The surface this antibody Fv covers is a mostly helical patch on a bacterial DUF1330 domain-containing protein, where charged side chains lie among aromatic and aliphatic ones. All structures and binding outcomes here are computed predictions, not measurements.

Target sequence: MAAYFIVDIEVNDPQMYEEYRKLVGPTLERYGGKFLARGGATETIEGDWRPKRLVMLEFEDADQFKRWYYSPEYSEAREIRFKASSARAILVEGIVEGI

Starting design: VH: QVQLVQSGAEVKKPGASVKVSCKASGYTFTGYVMHWVRQAPGQGLEWMGYIFPIFGYTKYHQNFKDRVTMTRDTSISTAYMELSRLRSDDTAVYYCARASRELGGLHLMEYWGQGTTVTVSS VL: DIVMSQSPSSLSASVGDRVTITCKSSQSLYHSILKVNKLAWYQQKPGKSPKLLIYWADKRASGVPDRFSGSGSGTDFTLTISSLQPEDFATYYCQQTLKGSTFGQGTKLEIK

The two are predicted to dock like this:
Amino acid sequence: MAAYFIVDIEVNDPQMYEEYRKLVGPTLERYGGKFLARGGATETIEGDWRPKRLVMLEFEDADQFKRWYYSPEYSEAREIRFKASSARAILVEGIVEGI
Amino acid sequence: QVQLVQSGAEVKKPGASVKVSCKASGYTFTGYVMHWVRQAPGQGLEWMGYIFPIFGYTKYHQNFKDRVTMTRDTSISTAYMELSRLRSDDTAVYYCARASRELGGLHLMEYWGQGTTVTVSS
Amino acid sequence: DIVMSQSPSSLSASVGDRVTITCKSSQSLYHSILKVNKLAWYQQKPGKSPKLLIYWADKRASGVPDRFSGSGSGTDFTLTISSLQPEDFATYYCQQTLKGSTFGQGTKLEIK
Repeated sequence: MAAYFIVDIEVNDPQMYEEYRKLVGPTLERYGGKFLARGGATETIEGDWRPKRLVMLEFEDADQFKRWYYSPEYSEAREIRFKASSARAILVEGIVEGI
Repeated sequence: QVQLVQSGAEVKKPGASVKVSCKASGYTFTGYVMHWVRQAPGQGLEWMGYIFPIFGYTKYHQNFKDRVTMTRDTSISTAYMELSRLRSDDTAVYYCARASRELGGLHLMEYWGQGTTVTVSS
Repeated sequence: DIVMSQSPSSLSASVGDRVTITCKSSQSLYHSILKVNKLAWYQQKPGKSPKLLIYWADKRASGVPDRFSGSGSGTDFTLTISSLQPEDFATYYCQQTLKGSTFGQGTKLEIK
């Protein structure tokens, strides 16, 4: 089953965050992560959720996400993201194919 | 609350091996790097290496690379450090230490086990 | 490896004293992207495991009293205890976290 990493990010240091963005792409490519949304415009349809910067990633499955998220390569970039921003993030299990 | 509980003291002869365990609780074991650090009597702290428990990735300090093996059992949230071909100068207290993930990066050792004394004597 | 040197090796002080301990690294510990110095300080009491005090050279870890402060940049760093308490007599270690991990040899702080 595909796995989706959804992150609502508030960027506090835009310059440092841009350095993070330069580093994360190669790590995703190595571990098979794909951007589905990368800070695109959002419109609230219901409720009061107002995302700051929404990122959506797709991985082949949850194990592949974890291989990336906990890799040495991403761990170094993640330190930069944590200093440059605050976030709330979840991993969502996708649907079973063909149904 | 985070706790790291290590196995008990060991007495070994030169040439033997020792395996020290570190049982973790109070957090998601697979999400944090576990370091091993030793301290010879009256001496300072010496970093030996780390393990990333989710897939068993390791990095060893060059001084230990040919004698140390770090492993884990994720089903019981336990990390292990095995040191082979022991010498008398391997007599030390051996600590496991959990890295920070939210502060200071992979090498910031936020929580420490109580230590395991290993004595190597002929 | 980045070599870490502490001074003094030991010192004696009285309760209420202001104490400074220095740490020098063989290379700059400044991380140009994070804009911090990757240096930590630990306290170790006899028979106990180390306890994190300071990270990024000058940030106190949670639960660490205000009397502990860190300063410095590049290759030169200082731990200061502004008013020494009885529980502060311990050995203090600096640690670089920029390239792997290296500890200083320690500074033993004793009761005068």

Binder residues are marked VH or VL, and unmarked residues belong to the target. Numbering is sequential along each chain, not by an antibody scheme. Each step mutates the current lead, initially the starting design.

## Step 1: VH position 105

We begin in CDR-H3 with G to P at VH position 105, where the glycine backbone hydrogen-bonds to E79. The variant is predicted to be less able to bind and is dropped. Proline rests against E79 without that bond, and VH R101 loses contact with R78. Proline's rigid backbone and missing amide hydrogen are plausible causes.

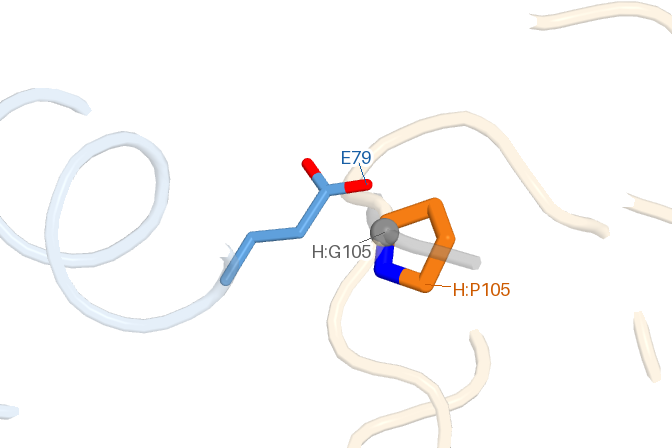
G to P at VH position 105, with the old residue gray, the new one orange and target E79 blue. Only one of the repeated predictions is pictured each time, with dashes for its possible hydrogen bonds; the text counts only contacts that most of the models share.

## Step 2: VL position 35

K to E at VL position 35 reverses the charge of a CDR-L1 residue that only grazes Q15. Versus the current lead, this is predicted to be a far weaker binder. No reliable bound arrangement emerges, which so faint a contact does not explain.

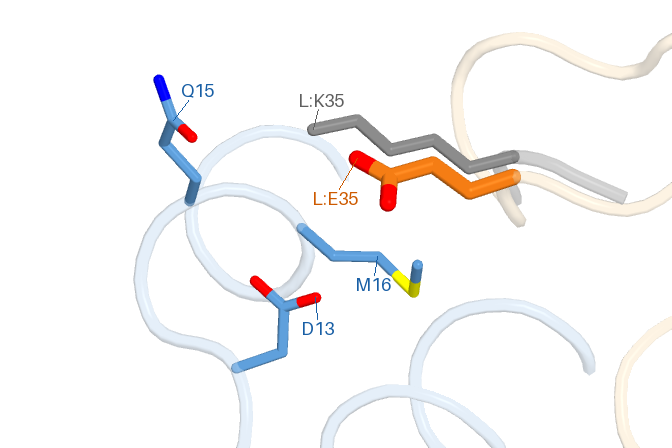
K to E at VL position 35, overlaid on the lead's pose near D13, Q15 and M16.

## Step 3: VL position 33

In the same loop, I to G at VL position 33 removes a side chain lying against E19 and I80. Introducing it is expected to lower binding sharply. The variant cannot be placed with confidence, suggesting that isoleucine's nonpolar contact anchors the loop.

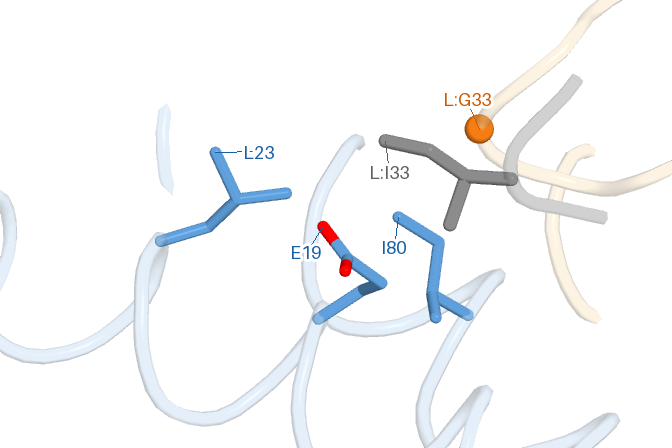
I to G at VL position 33, overlaid on the lead's pose near E19, L23 and I80.

## Step 4: VH position 55

F to D at VH position 55 replaces a CDR-H2 ring that leans on K66 and R67. Applied to the current lead, it favors predicted binding and is carried forward.

Aspartate makes no lasting target contact itself. However, VH Y50 now meets P72, VH I54 reaches R67 and VH R101 reaches Y70, while VH L106 leaves S75. A smaller side chain may let its neighbors settle closer, and a negative charge may suit the basic patch nearby.

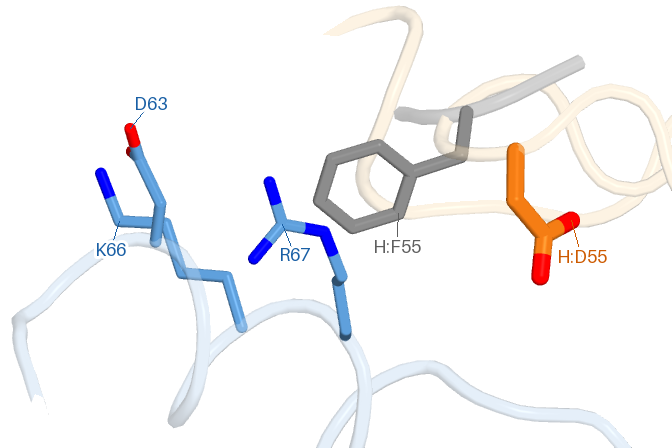
F to D at VH position 55, with D63, K66 and R67.

## Step 5: VH position 105

Next comes G to D at VH position 105, where glycine now only brushes E79. Owing to this mutation, the modelled complex weakens greatly. Aspartate sits close to E79, and the like charges probably repel. VH R101 gains a hydrogen bond to Y70 but leaves R78, VH I54 leaves Y70, and VL L34 loses its backbone bond to K83.

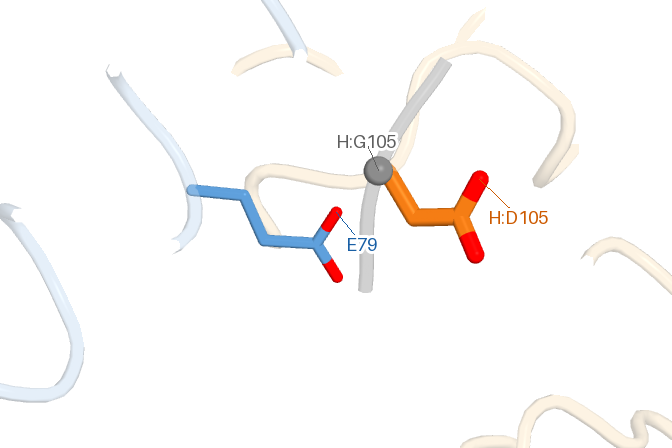
G to D at VH position 105, beside E79.

## Step 6: VH position 102

E to M at VH position 102 alters a CDR-H3 residue in marginal contact with F82. The mutation is predicted to leave the Fv less able to bind. Methionine does settle against F82, and VH R101 hydrogen-bonds to Y70, but VH I54 loses Y70. A local hydrophobic gain apparently costs fit elsewhere.

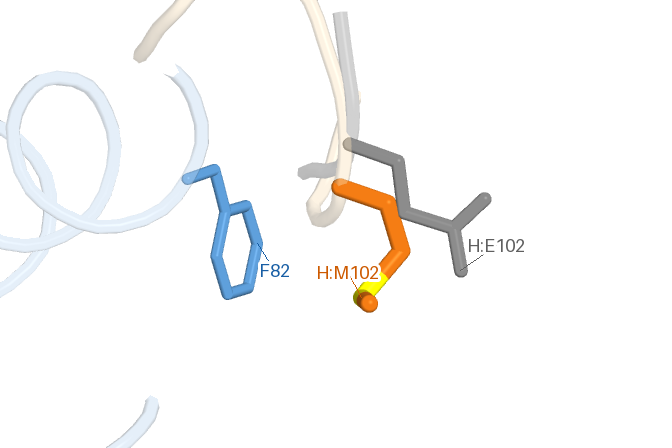
E to M at VH position 102, beside F82.

## Step 7: VL position 34

Consider L to R at VL position 34. This CDR-L1 leucine nestles among E79, I80 and K83, with a backbone hydrogen bond to K83. Against the current lead, the variant is computed to be a much weaker binder. The Fv docks differently, with arginine forming a salt bridge to E60. The original niche probably needs a compact nonpolar residue.

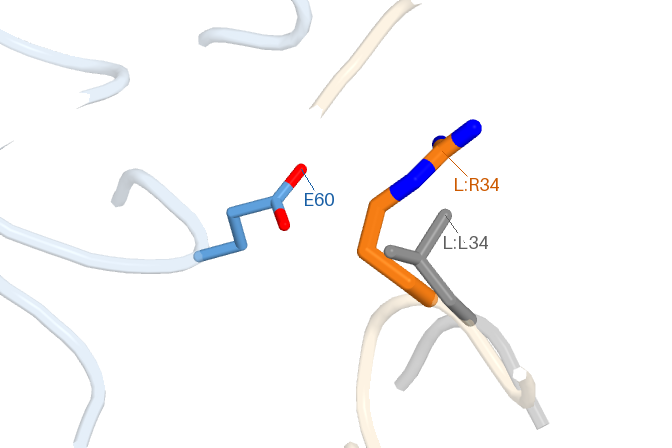
L to R at VL position 34, beside E60, with the lead overlaid on the variant's pose.

## Step 8: VH position 101

R to P at VH position 101 replaces a CDR-H3 arginine that lies against Y70 and R78. Introducing proline is expected to lower binding substantially. It only skims R78 and F82, VH I54 loses K66 and Y70, and VL L34 loses its backbone bond to K83. Proline likely lacks the reach and distorts the loop.

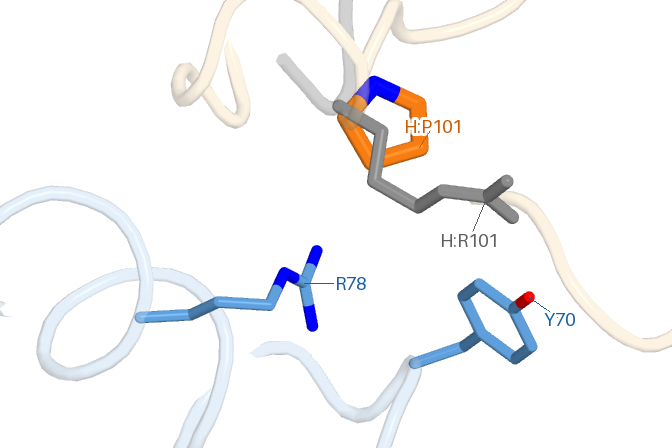
R to P at VH position 101, with Y70 and R78.

## Step 9: VH position 102

E to G at VH position 102 removes the glutamate side chain that grazes F82. In the current lead, this favors predicted binding, and the variant becomes the new lead.

Glycine hardly contacts E79 or F82, but its neighbors engage. VH R101 trades packing against R78 for a backbone hydrogen bond to it, VH L103 meets F82, and VH G104 makes a backbone bond to E79. Since methionine also removes the charge, glycine's small size and flexibility are the likelier explanation.

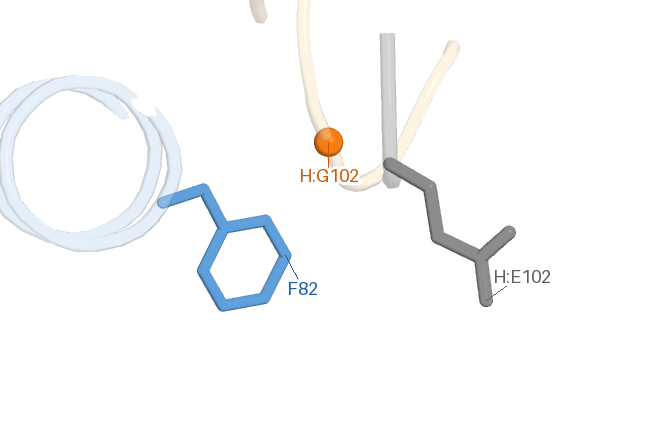
E to G at VH position 102, beside F82.

## Step 10: VH position 101

Now take R to F at VH position 101, where arginine contacts Y70 and makes the backbone bond to R78. With this mutation, the modelled complex weakens markedly. Phenylalanine keeps the bond and touches Y69, Y70, R78 and F82. Yet VH V33 loses P72, VH I54 loses Y70, and VL H31 loses its hydrogen bond to E76. Accommodating the ring seems to displace other loops.

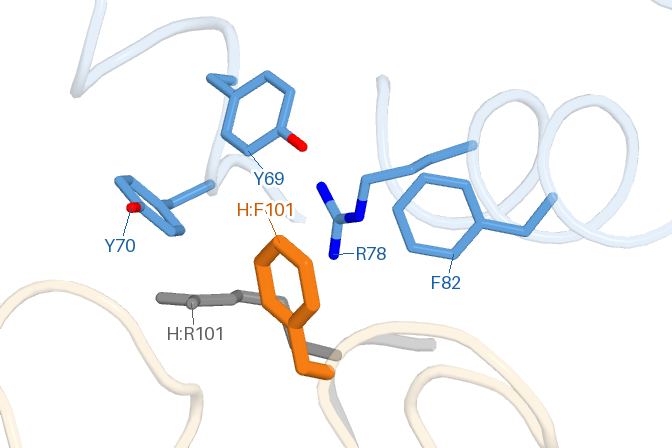
R to F at VH position 101, with Y69, Y70, R78 and F82.

## Step 11: VH position 104

G to N at VH position 104 adds a side chain where the CDR-H3 backbone bonds to E79. The variant is predicted to be far less able to bind. Asparagine merely brushes E79, the bond from VH R101 to R78 disappears, and VH V33 and VH I54 leave P72 and Y70, respectively. This turn may depend on a shape that glycine adopts most easily.

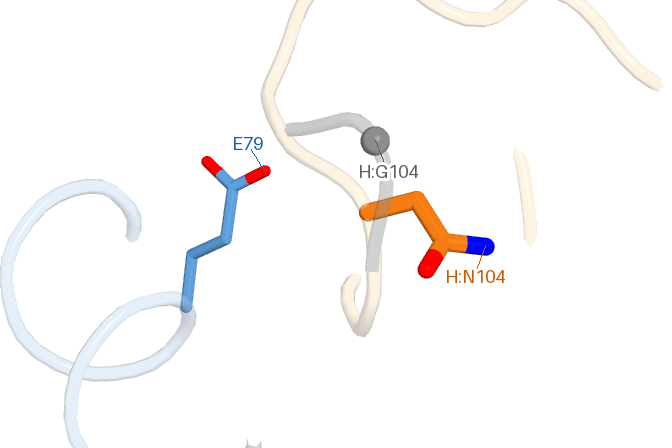
G to N at VH position 104, beside E79.

## Step 12: VH position 101

R to Y at VH position 101 puts a ring with a hydroxyl in place of the arginine engaging Y70 and R78. Versus the current lead, it is expected to be a far weaker binder. Tyrosine touches Y69, Y70 and R78 and retains the backbone bond, but the losses elsewhere match those with phenylalanine. The site apparently suits a long, flexible side chain better than a ring.

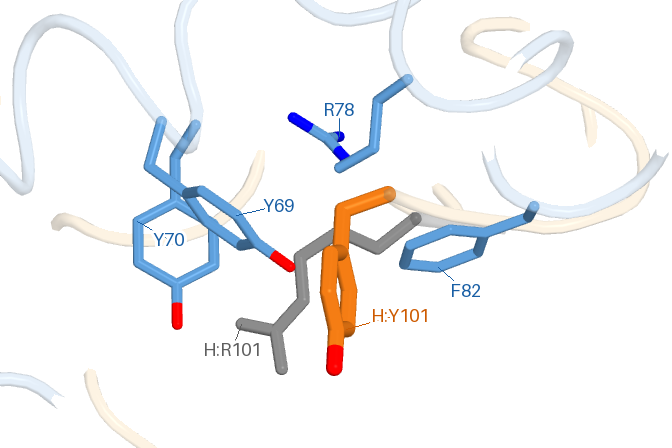
R to Y at VH position 101, with Y69, Y70, R78 and F82.

## Step 13: VL position 33

I to F at VL position 33 enlarges the nonpolar residue resting on E19 and I80. Introducing it is predicted to lower binding steeply. The Fv adopts another pose, with phenylalanine against A3, A62, L91, V92 and E93. Together with the glycine variant, this suggests that the original site selects for size and shape.

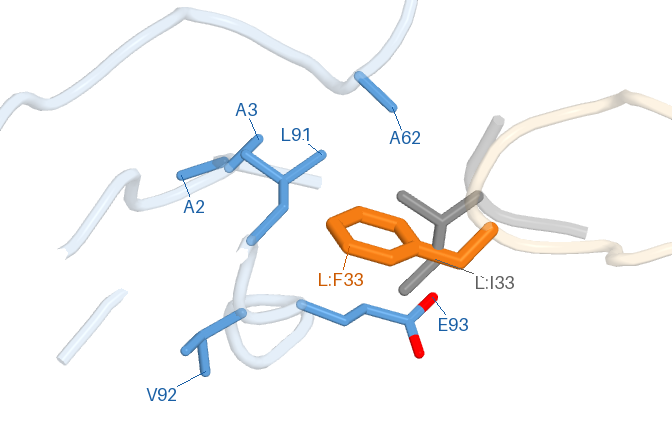
I to F at VL position 33, near A2, A3, A62, L91, V92 and E93, with the lead overlaid on the variant's pose.

## Step 14: VH position 31

In CDR-H1, G to M at VH position 31 changes a residue just within reach of Y70. The mutation is roughly neutral for predicted binding, and the current lead stays. Methionine lies against Y70, but the gain may be offset by the cost of restraining its flexible side chain.

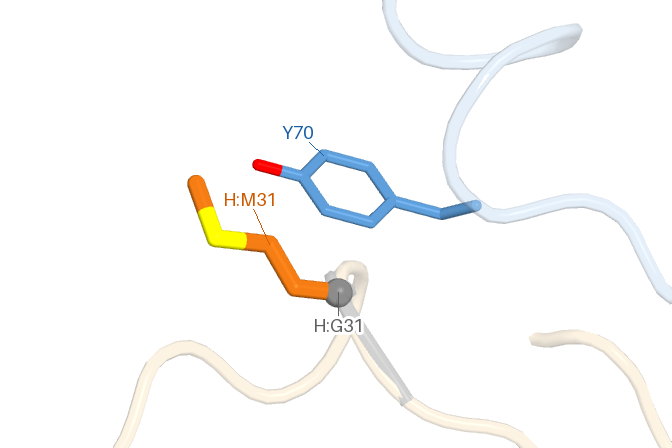
G to M at VH position 31, beside Y70.

## Step 15: VH position 52

F to I at VH position 52 replaces a CDR-H2 ring spanning Y70, S71 and P72. As a result, the modelled complex weakens. Isoleucine retains only P72. VH Y57 gains P72, VH L106 gains S75 and VH R101 hydrogen-bonds to Y70, while VH V33 loses P72 and VL H31 loses E76. The new contacts presumably cannot replace the ring's broad coverage.

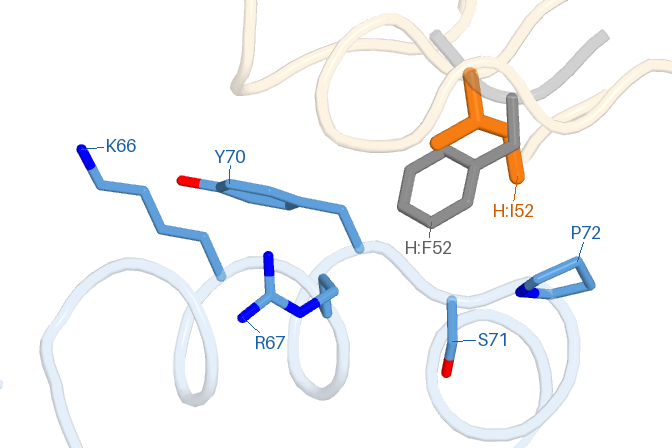
F to I at VH position 52, with K66, R67, Y70, S71 and P72.

## Step 16: VH position 104

G to H at VH position 104 revisits the glycine whose backbone bonds to E79. The variant is expected to be much less able to bind. Histidine only grazes E79. Although VH R101 gains a hydrogen bond to Y70, VH V33 loses P72, VH I54 loses Y70 and VL H31 loses E76. As with asparagine, a side chain here probably disturbs the turn.

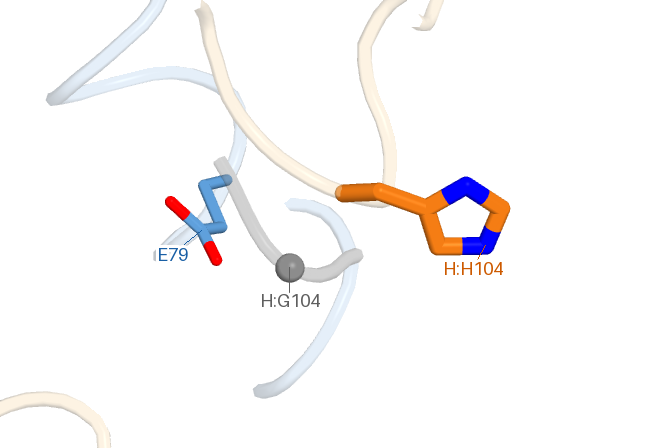
G to H at VH position 104, beside E79.

## What the target wants

The best design carries F to D at VH position 55 and E to G at VH position 102. It is predicted to bind far better than the start, with a confidently modelled interface.

Final design: VH: QVQLVQSGAEVKKPGASVKVSCKASGYTFTGYVMHWVRQAPGQGLEWMGYIFPIDGYTKYHQNFKDRVTMTRDTSISTAYMELSRLRSDDTAVYYCARASRGLGGLHLMEYWGQGTTVTVSS VL: DIVMSQSPSSLSASVGDRVTITCKSSQSLYHSILKVNKLAWYQQKPGKSPKLLIYWADKRASGVPDRFSGSGSGTDFTLTISSLQPEDFATYYCQQTLKGSTFGQGTKLEIK

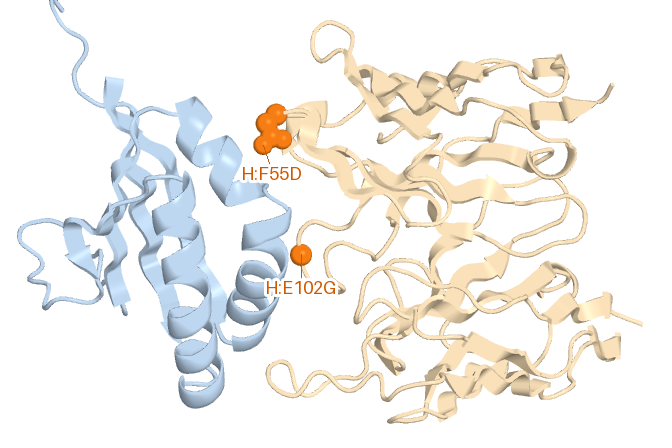
The final complex, with the target pale blue, the binder pale orange and side chains that differ from the start as orange spheres.

Along K66 to P72, the predictions favor broad, largely nonpolar coverage: an aromatic ring at VH 52, supported by VH V33, VH Y50, VH I54 and VH L106. At VH 55, aspartate is preferred to phenylalanine.

Around R78 to F82, they favor arginine at VH 101 and glycines at VH 102, 104 and 105, which appear to let CDR-H3 form backbone bonds to R78 and E79 and set VH L103 against F82. Medium-sized aliphatic residues are preferred at VL 33 and 34, beside I80, as is lysine over glutamate at VL 35. VL K38 forms a salt bridge with E79, VL W56 and VL H31 hydrogen-bond to E79 and E76, respectively, and VL V36 rests against K83.

The predictions disfavor an acid at VH 105 next to E79, proline at VH 101 or 105, aromatic rings at VH 101 or VL 33, and added bulk at VH 104. Above all, they reward the fit of the whole interface over extra contact at the mutated residue.